# A nanobody against an actinomycete excisionase family protein

The surface this nanobody covers combines a helical face with neighbouring strands and loops, and it carries several basic side chains. It belongs to an excisionase family DNA binding protein from Actinomycetes, and the sequence shown may be just one domain. All structures and binding effects here are model predictions, and experiments might show otherwise.

Target: MTESEKRNTISVTRNTTLPPWLSPRELADHLGLPIQTVYRWNTTGDGPAMAKIGRHVRYRREDVDAWLTARVRSAAA

Starting nanobody: QVQLQESGGGLVQAGGSLRLSCAVSGSLSSNTILGWYRQAPGKQREFVASIESDGSTYYRDSVKGRFTISRDNAKNTVYLQMNSLKPEDTAVYYCNALVPYDDDDDSVNFYWGQGTQVTVSS

The two are predicted to dock like this:
């Protein structure tokens, strides 16, 4: 039974399956993209807002969601 | 540790060309991205161009077709060839290295050069 099917029946892990702060690997896996693409965004500025905490890079889930929403083309536009 | 040293900046007339160089020393990783940023007075630092270890290049839209990033692995040097320069290209140009750790995908070091001034007169 997949995580998606569990959410459709009885699930307590719905909106919390992603951590509040994603690592580069978690972001890449979430989007189905190579991790090199996430590193590229850190250089080009094309990705979600990132935080550097020491040597670690993190993405706040709200910023990822907002960034994805902005990239979805609206039918009204 | 990675150290970056820019050179090649200067004053040039609109329509002219400059070639910036960035000497890179220290240990890089297999996923390292080298690049150029610029910062004009009163503006935020902005991405200009990058080159990845596999040779792939990326450019800010406003410089595509005019600027070319390249690297010479034997000299450990990154170049930015800037052609058809415009007054709006006036800025301090910074070399940058984004160095992910080979054994820790979550960890990245960012290294910056000191900057070199490019001034394009109209």
């Amino acid at each position: 039974m997949t995580e998606s099917e569990k959410r459709n029946t009885i699930s307590v892990t719905r909106n919390t399956t992603l951590p509040p702060w994603l690592s580069p690997r978690e972001l890449a896996d979430h989007l189905g993209l190579p991790i090199q693409t996430v590193y590229r965004w850190n250089t080009t500025g094309d990705g979600p807002a990132m935080a550097k905490i020491g040597r670690h890079v993190r993405y706040r889930r709200e910023d990822v969601d907002a960034w994805l929403t902005a990239r979805v083309r609206s039918a009204a536009a | 540790q990675v150290q970056l040293q820019e050179s090649g900046g200067g004053l040039v007339q609109a329509g002219g060309s400059l070639r910036l160089s960035c000497a890179v020393s220290g240990s890089l990783s297999s996923n390292t991205i080298l690049g150029w940023y610029r910062q004009a007075p009163g503006k935020q630092r902005e991405f200009v161009a990058s080159i990845e270890s596999d040779g792939s290049t990326y450019y800010r839209d406003s410089v595509k077709g005019r600027f070319t990033i390249s690297r010479d692995n034997a000299k450990n040097t990154v170049y930015l060839q800037m052609n058809s320069l415009k007054p709006e290209d006036t800025a301090v140009y910074y070399c940058n290295a984004l160095v992910p750790y080979d054994d820790d995908d979550d960890s990245v070091n960012f290294y910056w050069g000191q900057g070199t001034q490019v001034t394009v007169s109209s």

Residues are numbered sequentially along each chain, not by an antibody scheme. The binder's CDR1, CDR2 and framework meet the target's helical face, while CDR3 also reaches the strands and loops. Every substitution is in the binder, and each variant is made from and compared with the incumbent, the best design so far.

Variant 1 combines E52N in CDR2 with L98N and N109P in CDR3. Glu52 hydrogen-bonds to target Gln36 and forms a salt bridge with Arg40, Leu98 rests on target Asn42, and Asn109 grazes target Arg55. Computed binding goes down sharply. No reliable pose emerges, so the lost salt bridge is only one suspect.

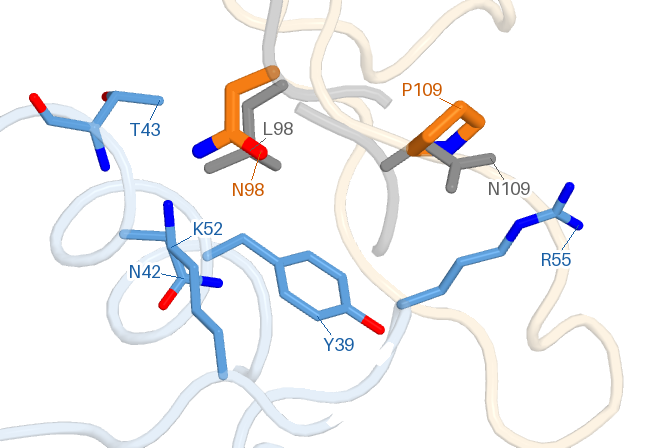
L98N and N109P near target Tyr39, Asn42, Thr43, Lys52 and Arg55, with old side chains gray, new ones orange and target residues blue. Throughout, dashed lines are the polar contacts of just the one model drawn; the description keeps to bonds found in a majority of the models.

Variant 2 carries Y58E, P100E and F110N. In CDR2, Tyr58 stacks against and hydrogen-bonds to target Arg40; in CDR3, Pro100 touches target Tyr39 and Phe110 touches target Lys52. Predicted binding is much weaker. The model cannot place this binder confidently, perhaps because rings that supplied packing have given way to polar groups.

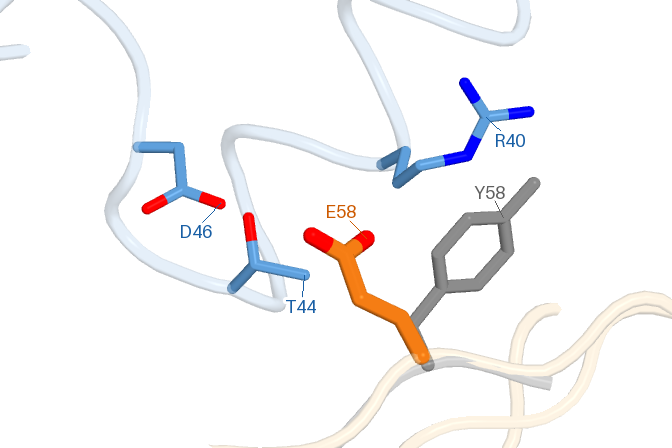
Y58E laid onto the earlier design's pose, near target Arg40, Thr44 and Asp46.

Variant 3 is D105P in CDR3. Asp105 touches target Ile35, forms a salt bridge with Arg25 and bonds through its backbone to Tyr39. The modelled interaction gets stronger, making this the incumbent. Pro105 keeps the backbone bond and still touches Arg25, but the salt bridge and Ile35 contact go, as does binder Asp106's backbone bond to target Val57. Proline may compensate by stiffening the loop in a useful shape.

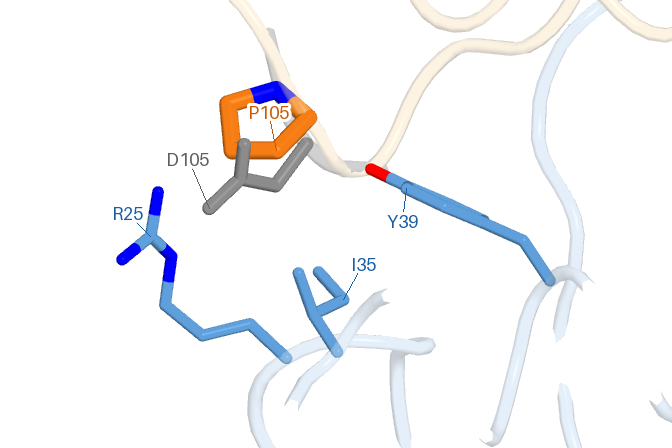
D105P with target Arg25, Ile35 and Tyr39.

Variant 4 brings L34I in CDR1, with V108A and N109D in CDR3. Leu34 has no lasting target contact, Val108 touches target Tyr39 and pairs backbones with Arg55, and Asn109 brushes that arginine. It scores above the incumbent, and all three substitutions carry forward. Ala108 adds a backbone bond to target Lys52, Asp109 lies near Lys52 and Arg55, and binder Asp106 regains its Val57 bond. Ile34 makes no steady contact. A closer backbone fit and complementary charge may both help, but their shares cannot be separated.

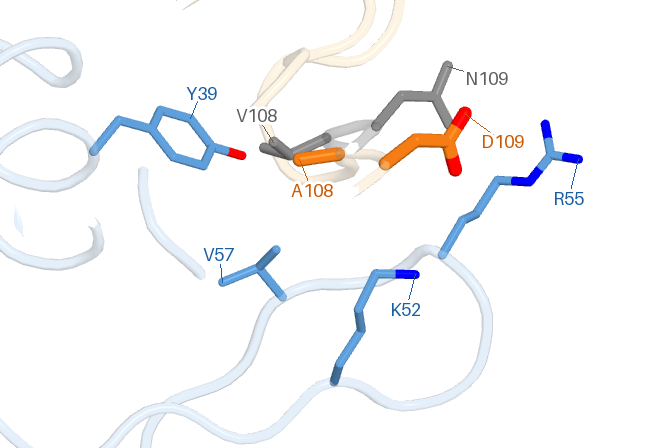
V108A and N109D with target Tyr39, Lys52, Arg55 and Val57.

Variant 5 makes S107E in CDR3, where serine touches target Arg55 and hydrogen-bonds to His56. Computed binding falls steeply. Glu107 touches both without that bond, and binder Ala108 loses its bond to target Lys52. Although its charge suits the region, glutamate may be too long for this spot.

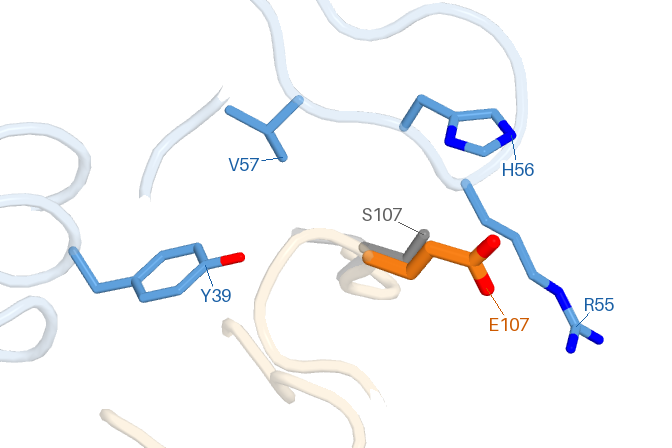
S107E with target Tyr39, Arg55, His56 and Val57.

Variant 6 is L98Q, replacing a CDR3 leucine that now lies against target Tyr39. Predicted binding is stronger, and this becomes the incumbent. Gln98 retains the packing and adds hydrogen bonds to the target's Tyr39 backbone, Asn42 and Thr43. Its amide probably satisfies polar groups that leucine could only cover.

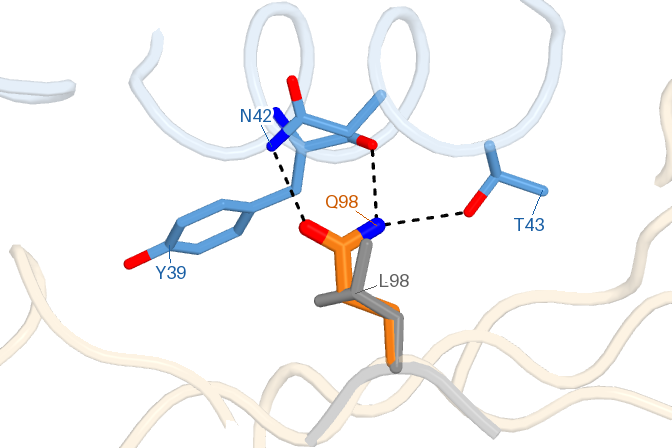
L98Q with target Tyr39, Asn42 and Thr43.

Variant 7 changes CDR3 with D104N, D106Y and D109N. Asp106 bonds to target Ser23, forms a salt bridge with Arg25 and pairs backbones with Val57; Asp104 and Asp109 skim basic target residues, including Arg55. The variant scores far below the incumbent. There is no dependable pose to inspect, but stripping negative charge from a loop facing a positive surface is a plausible cause.

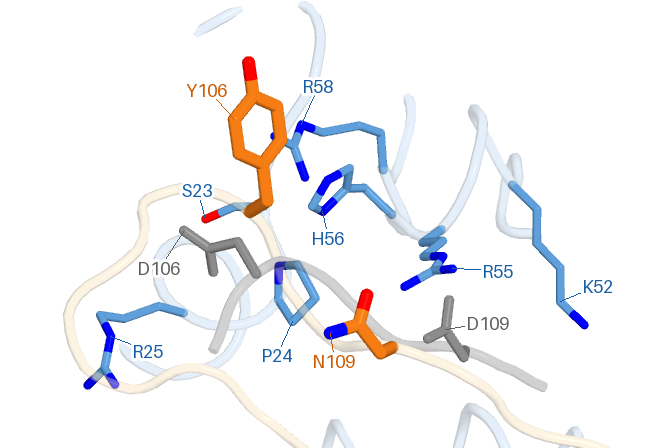
D106Y and D109N near target Ser23, Pro24, Arg25, Lys52, Arg55, His56 and Arg58.

Variant 8 combines Q98R, D104Q and P105L. Gln98 bonds to the target helix, Asp104 lies at the edge of the interface, and Pro105 touches target Arg25. The modelled interaction gets much weaker. With the pose uncertain, added positive charge, crowding and a looser loop all remain possible explanations.

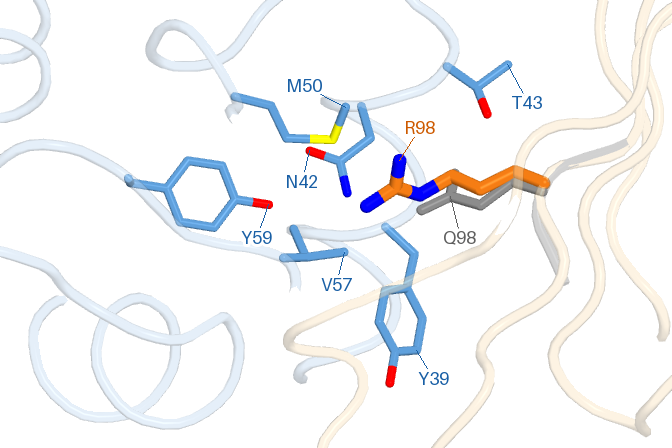
Q98R laid onto the earlier design's pose, near target Tyr39, Asn42, Thr43, Met50, Val57 and Tyr59.

Variant 9 is D109L, at an aspartate only lightly touching target Lys52 and Arg55. Computed binding goes down. Leu109 still grazes Arg55, but binder Ala108 loses its Lys52 bond and binder Gln98 no longer packs against target Asn42. The charge may help position the loop even without a steady salt bridge.

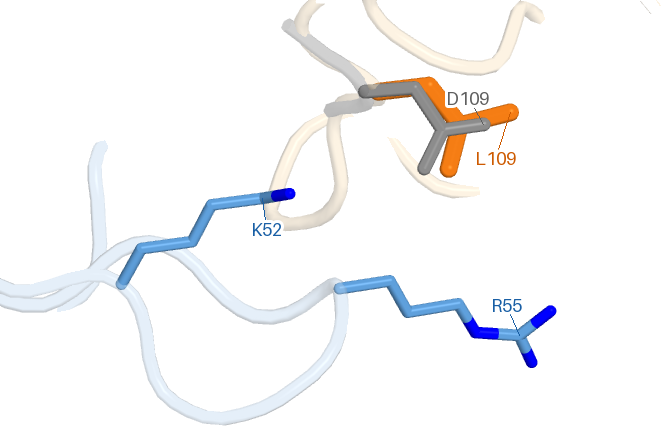
D109L with target Lys52 and Arg55.

Variant 10 makes D104N alone, where aspartate brushes target Arg25, Arg55 and His56. It scores below the incumbent. Asn104 has no lasting contact, and Ala108 and Gln98 of the binder suffer the same losses as in variant 9. Since asparagine nearly matches aspartate in shape, charge is the likely difference.

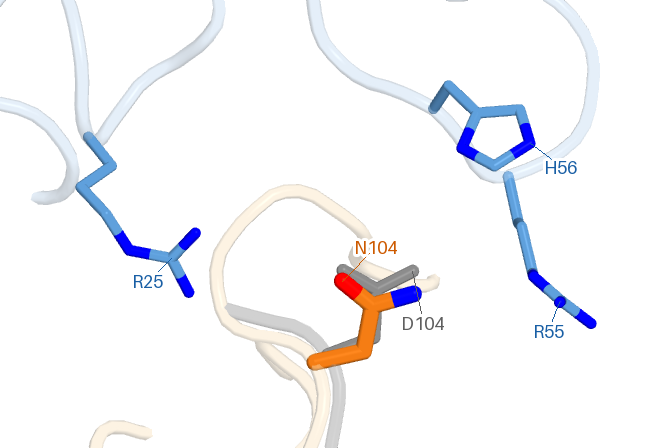
D104N with target Arg25, Arg55 and His56.

Variant 11 is N31D in CDR1. Asn31 touches target Tyr39 and bonds to Gln36 through both backbone and side chain. Predicted binding is about the same, and the incumbent stays. Asp31 keeps the backbone bond and Tyr39 contact, suggesting that the side-chain bond is dispensable.

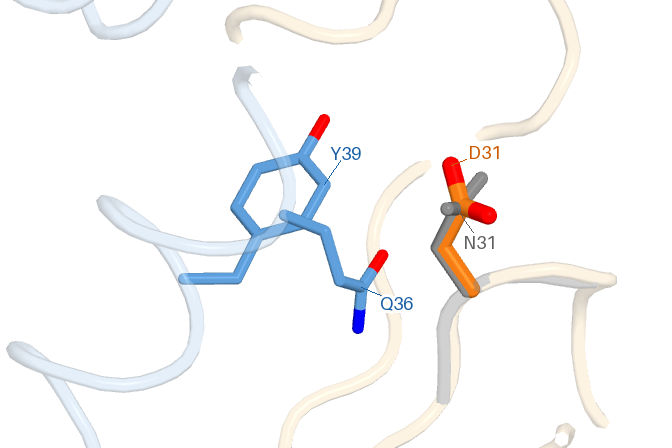
N31D with target Gln36 and Tyr39.

Variant 12 joins I33F in CDR1 with Y101F and P105W in CDR3. Ile33 nestles against target Tyr39, Arg40 and Thr43, Tyr101 against target Arg55, and Pro105 against target Arg25. Computed binding drops a long way. Phe101 keeps its contact, but Phe33 trades Thr43 for Gln36, Trp105 shifts to target Ile35, Gln36 and Tyr39, and binder Asn31 loses hold of Gln36. The larger rings may crowd the helix, outweighing new salt bridges elsewhere.

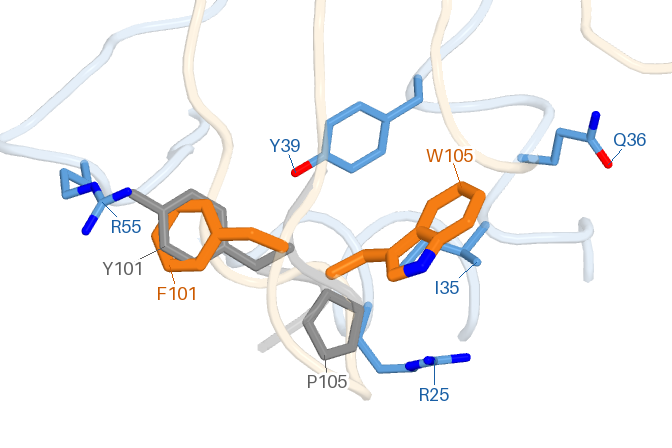
P105W and Y101F with target Arg25, Ile35, Gln36, Tyr39 and Arg55.

Variant 13 carries N31Y, E52T and D106N. Asn31 bonds to target Gln36, while Glu52 and Asp106 form salt bridges with target Arg40 and Arg25, respectively. Predicted binding is far weaker. Tyr31 packs without hydrogen bonds, Thr52 loses steady contact, and Asn106 stays in place without its salt bridge. The lost charge pairs are likely contributors, though neither is tested alone.

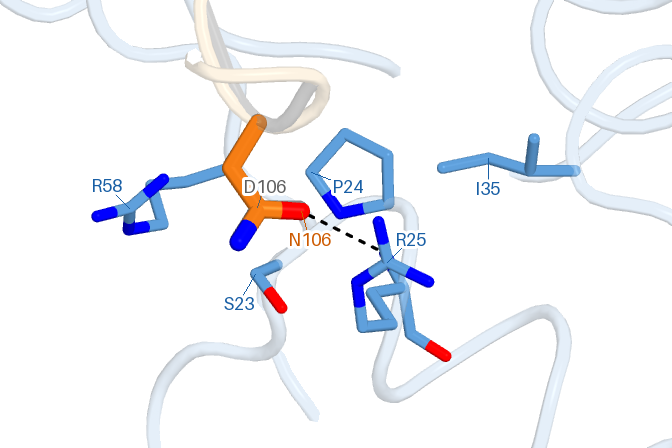
D106N with target Ser23, Pro24, Arg25, Ile35 and Arg58.

Variant 14 combines S53N, S107E and F110W. Ser53 in CDR2 has no lasting contact, Ser107 bonds to target His56, and Phe110 lies on target Met50 and Lys52. The modelled interaction gets weaker. Asn53 remains uninvolved, Glu107 bonds to His56 this time, and Trp110 also reaches target Asn42. However, the binder's backbone bonds to target Val57 and Lys52 disappear, suggesting that the added bulk displaces CDR3.

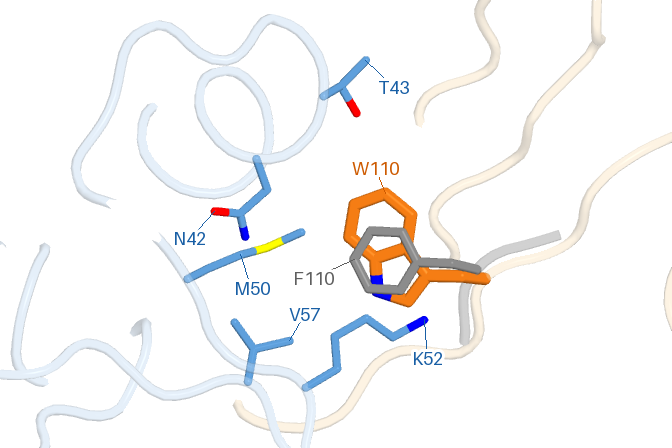
F110W with target Asn42, Thr43, Met50, Lys52 and Val57.

Variant 15 makes N31H, Y58E and Q98L, at residues that bond to target Gln36, Arg40 and the helix around Asn42, respectively. It scores below the incumbent. His31 preserves the contacts and Glu58 forms a salt bridge with Arg40, but Leu98 only packs against target Tyr39. Reversing the gain of variant 6 probably explains at least part of the decline.

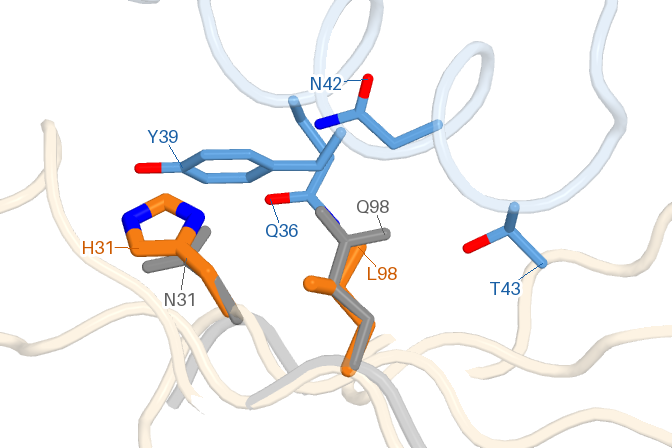
Q98L and N31H with target Gln36, Tyr39, Asn42 and Thr43.

Variant 16 is N31K, again replacing the asparagine on target Gln36 and Tyr39. Computed binding is essentially unchanged, so the incumbent stays. Lys31 keeps the backbone bond and extends to target Ile35. With either charge tolerated, the backbone seems to matter most here.

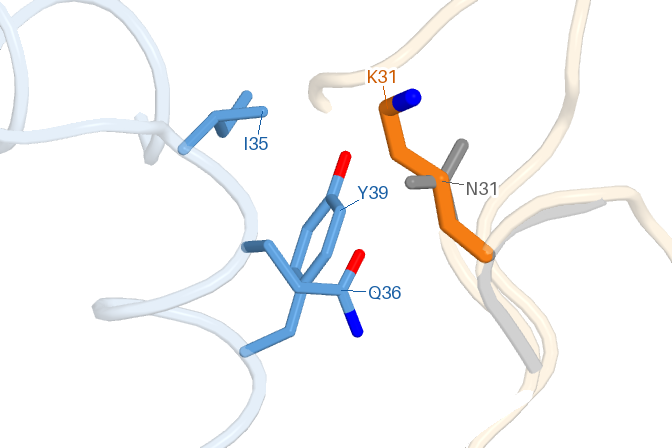
N31K with target Ile35, Gln36 and Tyr39.

Variant 17 makes I33P, where isoleucine packs against target Tyr39, Arg40 and Thr43. Predicted binding is much weaker. The model finds no convincing pose; proline may both shorten the hydrophobic contact and distort the end of CDR1.

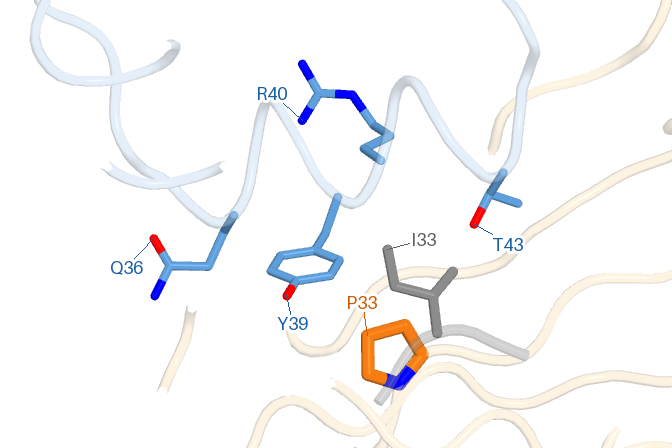
I33P near target Gln36, Tyr39, Arg40 and Thr43.

The best design overall is variant 6, carrying L34I, L98Q, D105P, V108A and N109D. Its predicted binding is far stronger than that of the starting nanobody, and its interface is modelled with confidence.

Final nanobody: QVQLQESGGGLVQAGGSLRLSCAVSGSLSSNTIIGWYRQAPGKQREFVASIESDGSTYYRDSVKGRFTISRDNAKNTVYLQMNSLKPEDTAVYYCNAQVPYDDDPDSADFYWGQGTQVTVSS

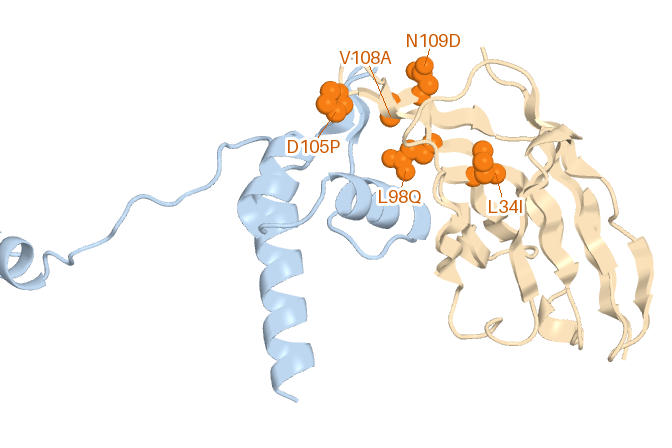
The whole final complex, with the target pale blue, the binder pale orange and side chains that differ from the start as orange spheres.

On the target's helical face, the predictions favor a binder with a medium-sized hydrophobic residue at 33 and a glutamine at 98 that can bond around target Asn42 and Thr43. The best design also keeps binder Glu52 and Tyr58 on target Arg40, and framework Tyr37 and Phe47 on target Thr43, though none is tested alone. Binder position 31 accepts either charge while its backbone bond to target Gln36 survives.

Along the basic strands and loops, the predictions favor a compact, acidic CDR3: proline at 105, aspartates at 104, 109 and probably 106, and small residues at 107 and probably 108, with backbone bonds to target Lys52, Arg55 and Val57. They argue against neutralising those aspartates, placing proline at 33 or glutamate at 107, and adding bulk that costs backbone bonds.